Engineer: The target is ArsR2, a putative arsenical resistance operon repressor from Halobacterium salinarum.

Its sequence is: MVQDATADGVMDASDACCAPPGNVDSDAMATDLQVLSAMGNDTRYELLRRIANADDGVCVCDLEATVGVSQSAVSQALSRLYTAGLVTRRKEGSWRYYEPTETTEVLLETLDDLRGNHE

The starting design, a 67-residue minibinder, is: SVEDIKDMLNFLIYLISLAKTPKQVRQLKNLNAAVKQHIRKQGFQDDKDIKALVKIADDKIAEKESQ

A model of the two together, with the target as the first chain:
Amino acid sequence: MVQDATADGVMDASDACCAPPGNVDSDAMATDLQVLSAMGNDTRYELLRRIANADDGVCVCDLEATVGVSQSAVSQALSRLYTAGLVTRRKEGSWRYYEPTETTEVLLETLDDLRGNHE
Amino acid sequence: SVEDIKDMLNFLIYLISLAKTPKQVRQLKNLNAAVKQHIRKQGFQDDKDIKALVKIADDKIAEKESQ
Repeated sequence: MVQDATADGVMDASDACCAPPGNVDSDAMATDLQVLSAMGNDTRYELLRRIANADDGVCVCDLEATVGVSQSAVSQALSRLYTAGLVTRRKEGSWRYYEPTETTEVLLETLDDLRGNHE
Repeated sequence: SVEDIKDMLNFLIYLISLAKTPKQVRQLKNLNAAVKQHIRKQGFQDDKDIKALVKIADDKIAEKESQ
């Protein structure tokens, strides 16, 4: 029991002098990269800002009316934002509404602060 | 996908442009390295458009480090 576990652990520790810098949580990195990708498109970023700036949830039809792209492109953009954890969605009757997540609120506030929109 | 990587780099370049402190630059340099590792893992390191965006991100990091 201990001799195999001890040897593996000790040999891993001695290999540290030849190893790259510290390990990264690969799941957290994948999540961060997904957020970067989701926010890095003009249409998705505009939709995200409009959703975050609304007082209440924003209906898909209103979003489609304000951006200059197809209904299919808006649907795909919203799906990408949802999968990245940047918006939530709910049904009210036959319509879908989108709201920002806390992550989005924090991120957009941080970007505004960095830009110097303190007033 | 190639488009996902381009979007990723576009936002990274934007974040780098906002950086004001050495700590922020260091954090963004680490993120830039993670993005480049991801590109290599996905096999897109030779895509012309991706290489151009990577160069832009690298140049902006270097510019911020010199401030």

What is the site like?

Analyst: It is largely helical, with a hydrophobic surface formed by the target's Met29, Leu33, Leu36, Met39, Leu111 and Leu114. The binder lays its first two helices there, while its Asp4 and Asp7 form salt bridges with the target's Arg80 and Arg44, respectively. Every structure and every verdict on binding here comes from a prediction, not a measurement.

Engineer: With that design as the template, what does the binder variant Met8Ala+His38Val do?

Analyst: Met8, in helix 1, rests against the target's Leu33, Leu36 and Ser37, and His38, in helix 2, meets the same Leu33. The variant is predicted to bind worse. It has no reliable pose, but the smaller side chains plausibly leave that patch poorly covered.

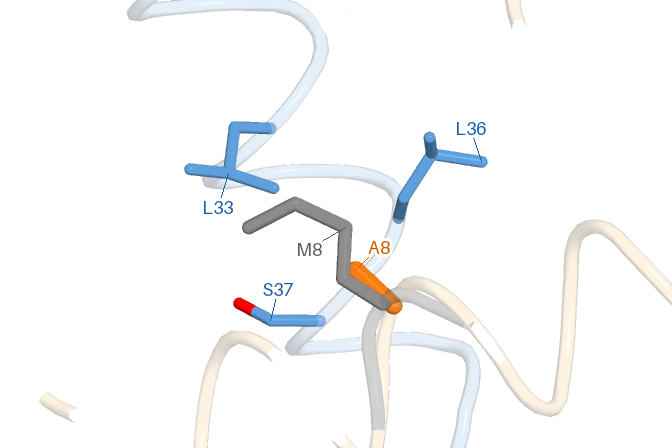
Met8Ala beside the target's Leu33, Leu36 and Ser37, with the old side chain gray, the new one orange and target residues blue. Throughout, dashed lines are the polar contacts of just the one model drawn; some don't hold up in repeat predictions, and the text doesn't count them.

Engineer: What about Phe11Met+Asp49Glu+Lys60Met?

Analyst: Phe11, in helix 1, contacts the target's Leu36, Met39, Gly40 and Tyr45; the other two, in helix 3, make no lasting contact. Computed binding is about the same, so the template stays. Met11 keeps all those partners except Tyr45, suggesting that a flexible hydrophobic chain can replace the ring. The pose shifts, trading some contacts for others.

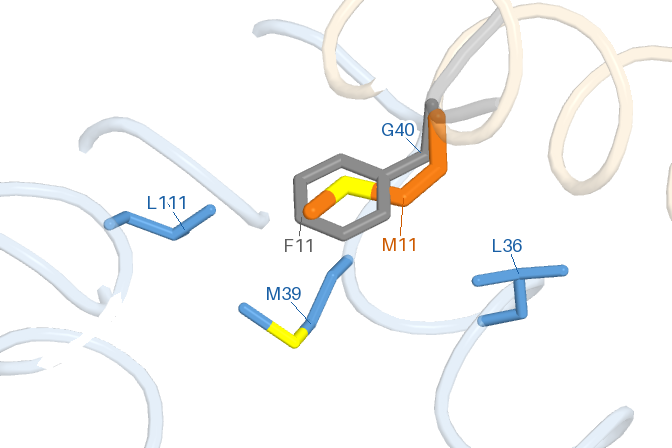
Phe11Met near the target's Leu36, Met39 and Gly40, with the old binder overlaid on the new pose.

Engineer: And Val25Ile+Lys29Ala+Ala33Tyr?

Analyst: None of these helix 2 positions steadily touches the target. The modelled interface is neither better nor worse, and the template is kept. The replacements make no lasting contact either, which may be why.

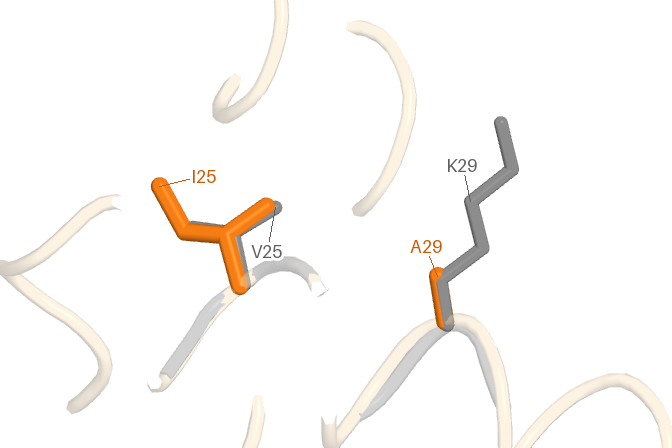
Val25Ile and Lys29Ala, with the old binder overlaid on the new pose and no target residue close enough to draw.

Engineer: How does Met8Val+Phe11Lys+Val35Met fare?

Analyst: Met8 and Phe11 both lie against the target's Leu36, while Val35, in helix 2, grazes the target's Leu33 and Leu36. Computed binding goes down sharply, and no dependable pose emerges. Burying lysine's charge among hydrophobic residues is a likely cost, though the other mutations may contribute.

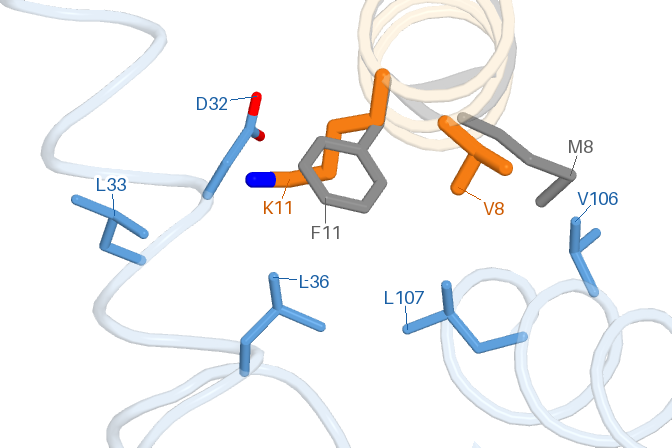
Phe11Lys and Met8Val near the target's Asp32, Leu33 and Leu36, with the old binder overlaid on the new pose.

Engineer: What happens with Gln24His+Lys29Ala+Lys60Met?

Analyst: Only Gln24, in helix 2, reaches the target, brushing its Leu114. Predicted binding is essentially unchanged, so the template stands. His24 settles against Leu114 and Ala29 grazes the target's Ala5, but the binder's Leu18 and Lys20 lose their Leu114 contacts. Gains and losses may cancel.

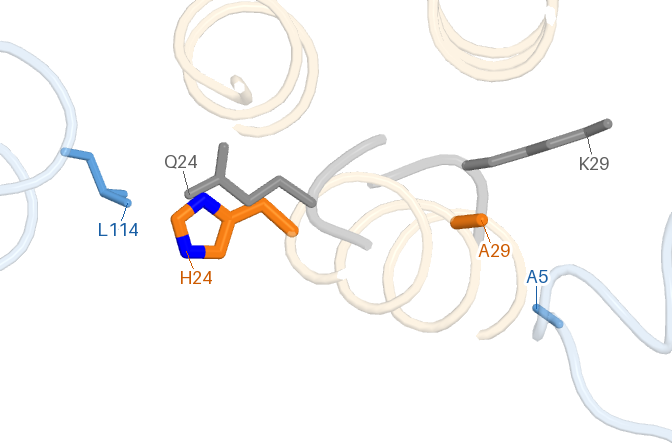
Gln24His and Lys29Ala with the target's Ala5 and Leu114.

Engineer: And Ile5Val+Phe11Met+Lys48Ala?

Analyst: Phe11 sits on the hydrophobic patch, whereas Ile5 in helix 1 and Lys48 in helix 3 have no regular target partner. Computed binding stays level, and nothing is carried forward. Met11 again covers the target's Leu36, Met39 and Gly40, apparently an adequate substitute.

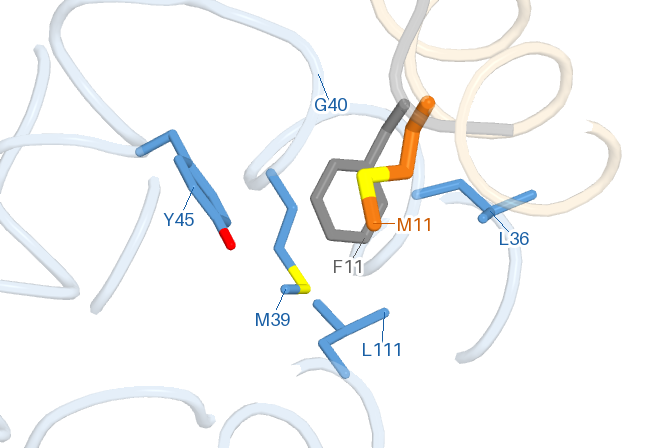
Phe11Met with the target's Leu36, Met39, Gly40 and Tyr45.

Engineer: What about Phe11Met+Ala33Trp+Gln37Met?

Analyst: Phe11 has the same partners as before; Ala33 and Gln37, in helix 2, have no steady ones. This variant is predicted to bind slightly better and becomes the template. In a shifted pose, Met11 contacts the target's Leu36 and Met39, Trp33 just reaches the target's loop residue Ala19, and Met37 stays free. The shift may improve the fit, but no single mutation can take the credit.

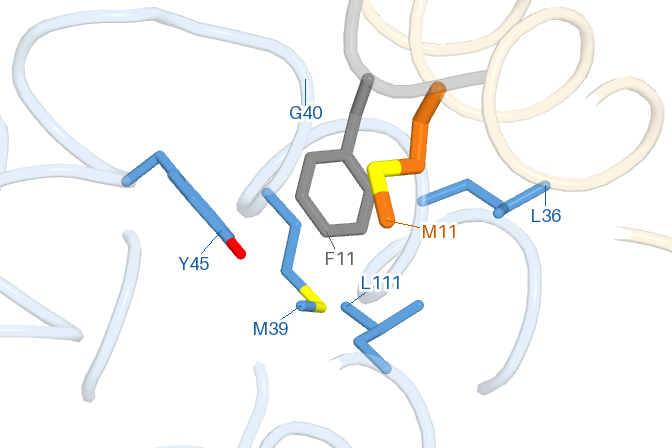
Phe11Met with the target's Leu36, Met39, Gly40 and Tyr45.

Engineer: How does Met11Phe+Trp33Gln+His38Phe compare?

Analyst: Met11 and Trp33 make the contacts just described, and His38 leans on the target's Leu33. The modelled interface deteriorates, leaving no trustworthy pose. Phenylalanine at 38 is bulkier and less polar than histidine and may fit poorly, but its effect cannot be separated from the others.

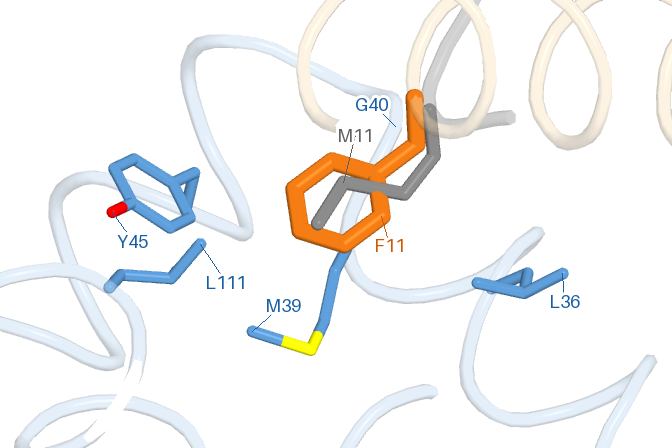
Met11Phe with the target's Leu36, Met39, Gly40 and Tyr45.

Engineer: And Val2Ala+Ile61Leu?

Analyst: These lie near the binder's ends, without steady target contact. The variant is about as likely to bind, by the model, so the template remains. Neither new residue engages the target, consistent with mild changes outside the interface.

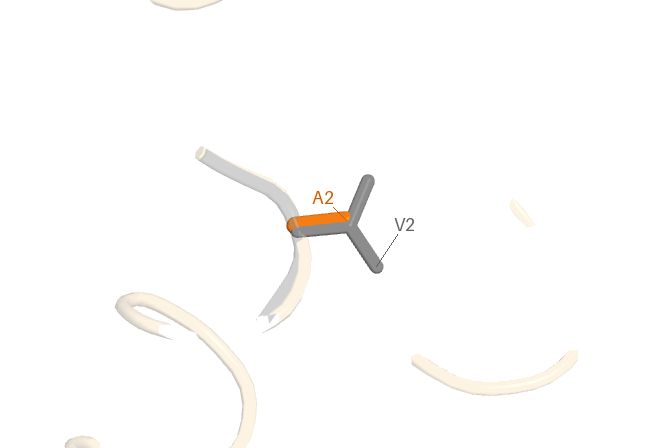
Val2Ala, with the old binder overlaid on the new pose and no target residue close enough to draw.

Engineer: What does Leu9Phe+Phe44Val do?

Analyst: Leu9 is in helix 1 and Phe44 in a loop, neither in steady contact with the target. Computed binding goes up greatly, making this the template. The new residues have no steady target partners either. Elsewhere, the binder's Asn10 now nestles against the target's Gly40 and hydrogen-bonds to its backbone, while the binder's Asp4 loses a backbone hydrogen bond to the target's Ser37. Repacking within the binder might present helix 1 better, but the contacts alone do not explain so large a gain.

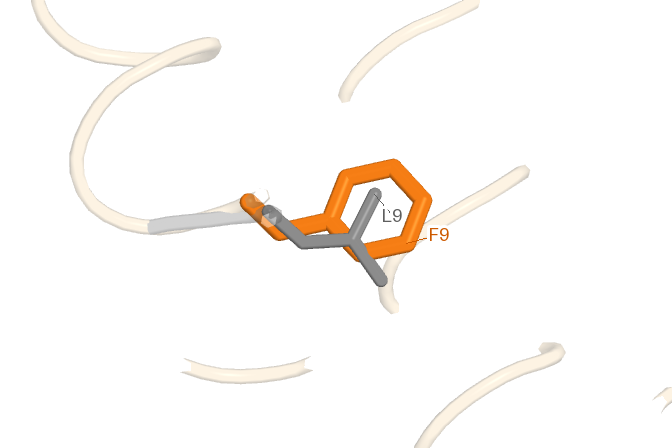
Leu9Phe, with the old binder overlaid on the new pose and no target residue close enough to draw.

Engineer: What about Gln24His+Gln27Gly+Asp49Glu?

Analyst: In this template, neither the helix 2 glutamines nor Asp49 consistently touch the target. The modelled interface improves, and all three mutations join the template. His24 lightly brushes the target's Leu114 and the others make no lasting contact, so the cause is unclear.

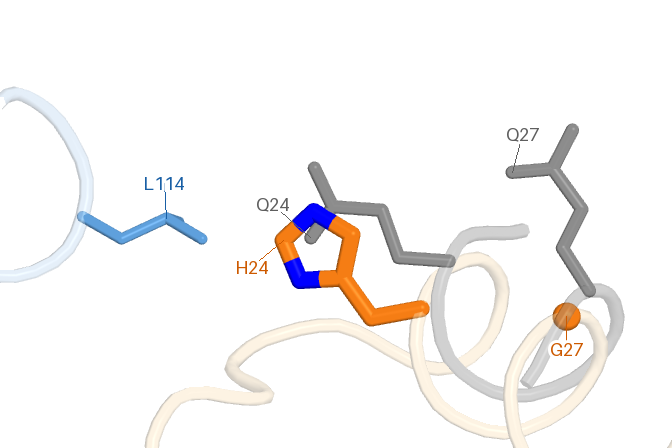
Gln24His and Gln27Gly with the target's Leu114.

Engineer: And Asp7His+Met8Val+Leu18Met?

Analyst: All are in helix 1. Asp7 pairs with the target's Arg44 and lies against its Ser37, Gly40 and Asn41. Met8 covers the target's Leu33, Leu36 and Ser37, and Leu18 meets its Leu114. The variant is predicted to bind far worse. Its placement is uncertain, but histidine removes the negative charge facing Arg44, and valine is shorter than methionine and less suited to a helix. Either could hurt.

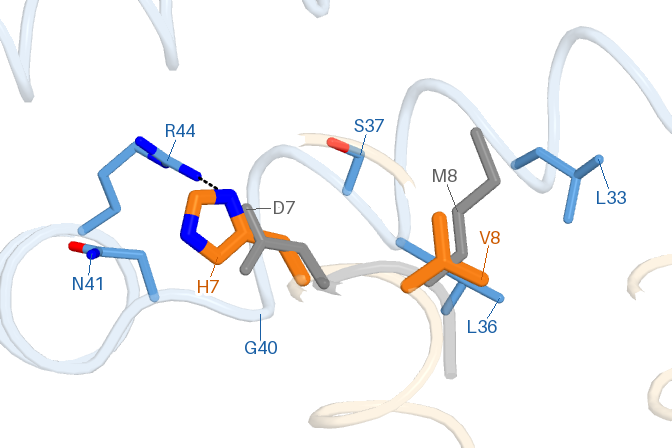
Asp7His and Met8Val with the target's Leu33, Leu36, Ser37 and Arg44.

Engineer: How does Met8Val+Val35Trp+Met37Trp fare?

Analyst: Met8 presses on the target's Leu33 and Leu36, which Val35 only skims; Met37 has no steady partner. Binding is much less likely, by the model, and no clear pose is found. Valine probably reaches less of the patch, while tryptophan at 35 may crowd it.

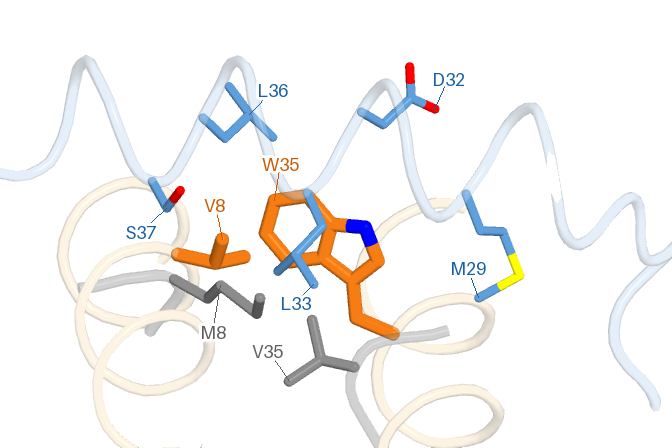
Met8Val and Val35Trp with the target's Met29, Leu33, Leu36 and Ser37.

Engineer: What happens with Lys29Ala+Trp33Met+Glu49Asp?

Analyst: Trp33 by now rests on the target's Ala19 and Met29, while the other two lack stable contacts. Computed binding hardly moves, and the template is retained. Met33 loses the ring's contacts, but the binder's Lys23 gains a salt bridge to the target's Asp4, and the binder's His24 a hydrogen bond to the target's Gln3. These may compensate, or the ring may contribute little.

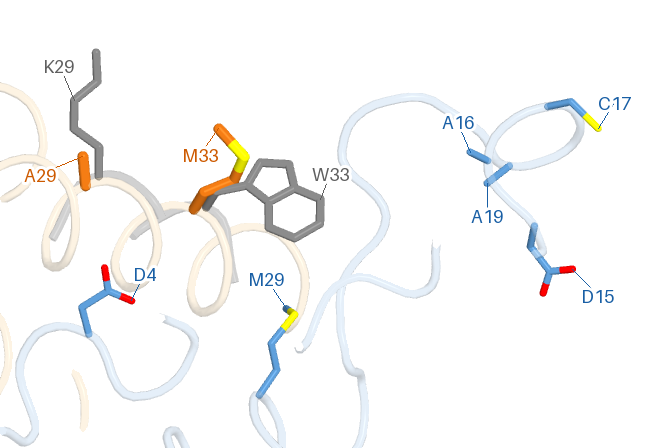
Trp33Met and Lys29Ala with the target's Asp4, Ala19 and Met29.

Engineer: And Asp7Tyr+Met11Tyr+Leu31Trp?

Analyst: Asp7 bridges to the target's Arg44, Met11 contacts the target's Leu36 and Met39, and Leu31, in helix 2, shares that Leu36. The modelled interface deteriorates severely, with no reliable pose to inspect. The likely problems are the lost salt bridge and large rings crowding a close fit.

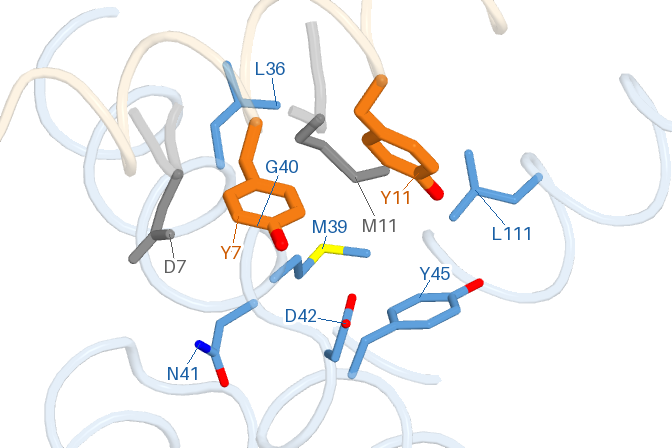
Asp7Tyr and Met11Tyr with the target's Leu36, Met39, Gly40 and Asn41.

Engineer: Which design comes out best overall?

Analyst: The current template, carrying Leu9Phe+Phe11Met+Gln24His+Gln27Gly+Ala33Trp+Gln37Met+Phe44Val+Asp49Glu, is predicted to bind far better than the start, with a confidently modelled interface.

Its sequence is: SVEDIKDMFNMLIYLISLAKTPKHVRGLKNLNWAVKMHIRKQGVQDDKEIKALVKIADDKIAEKESQ

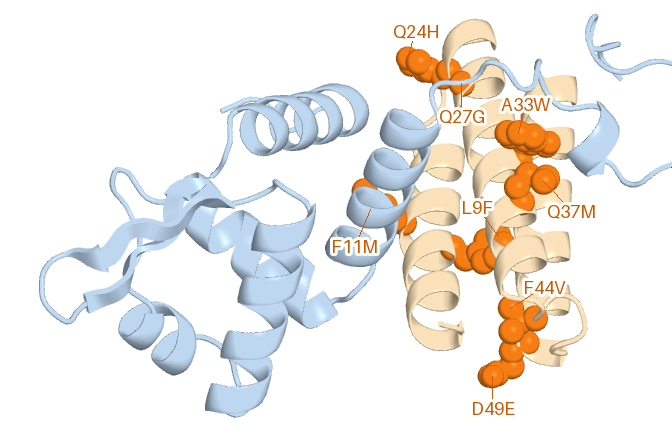
The final complex, with the target pale blue, the binder pale orange and side chains that differ from the start as orange spheres.

Engineer: So what does this target want from a binder?

Analyst: The predictions favor a hydrophobic center with polar anchors. The binder's Met8, Met11 and Leu31 cover the target's Leu33, Leu36 and Met39, flanked by the binder's Ala34 and His38; phenylalanine also serves at 11 in the starting design. Acidic side chains at binder positions 4 and 7 meet the target's Arg80 and Arg44. The binder's Asn10 and Tyr14 hydrogen-bond to the target's Gly40 and Arg115, and the binder's Leu18 and Lys20 hold the target's Leu114.

Positions with little direct contact matter too: the predictions favor the binder's Phe9 with Val44, and His24 with Gly27 and Glu49, each as a set. They disfavor combinations that shorten Met8, replace Asp7 or His38, put a charge at 11, or place tryptophan at 31 or 35, although none of those mutations is assessed alone.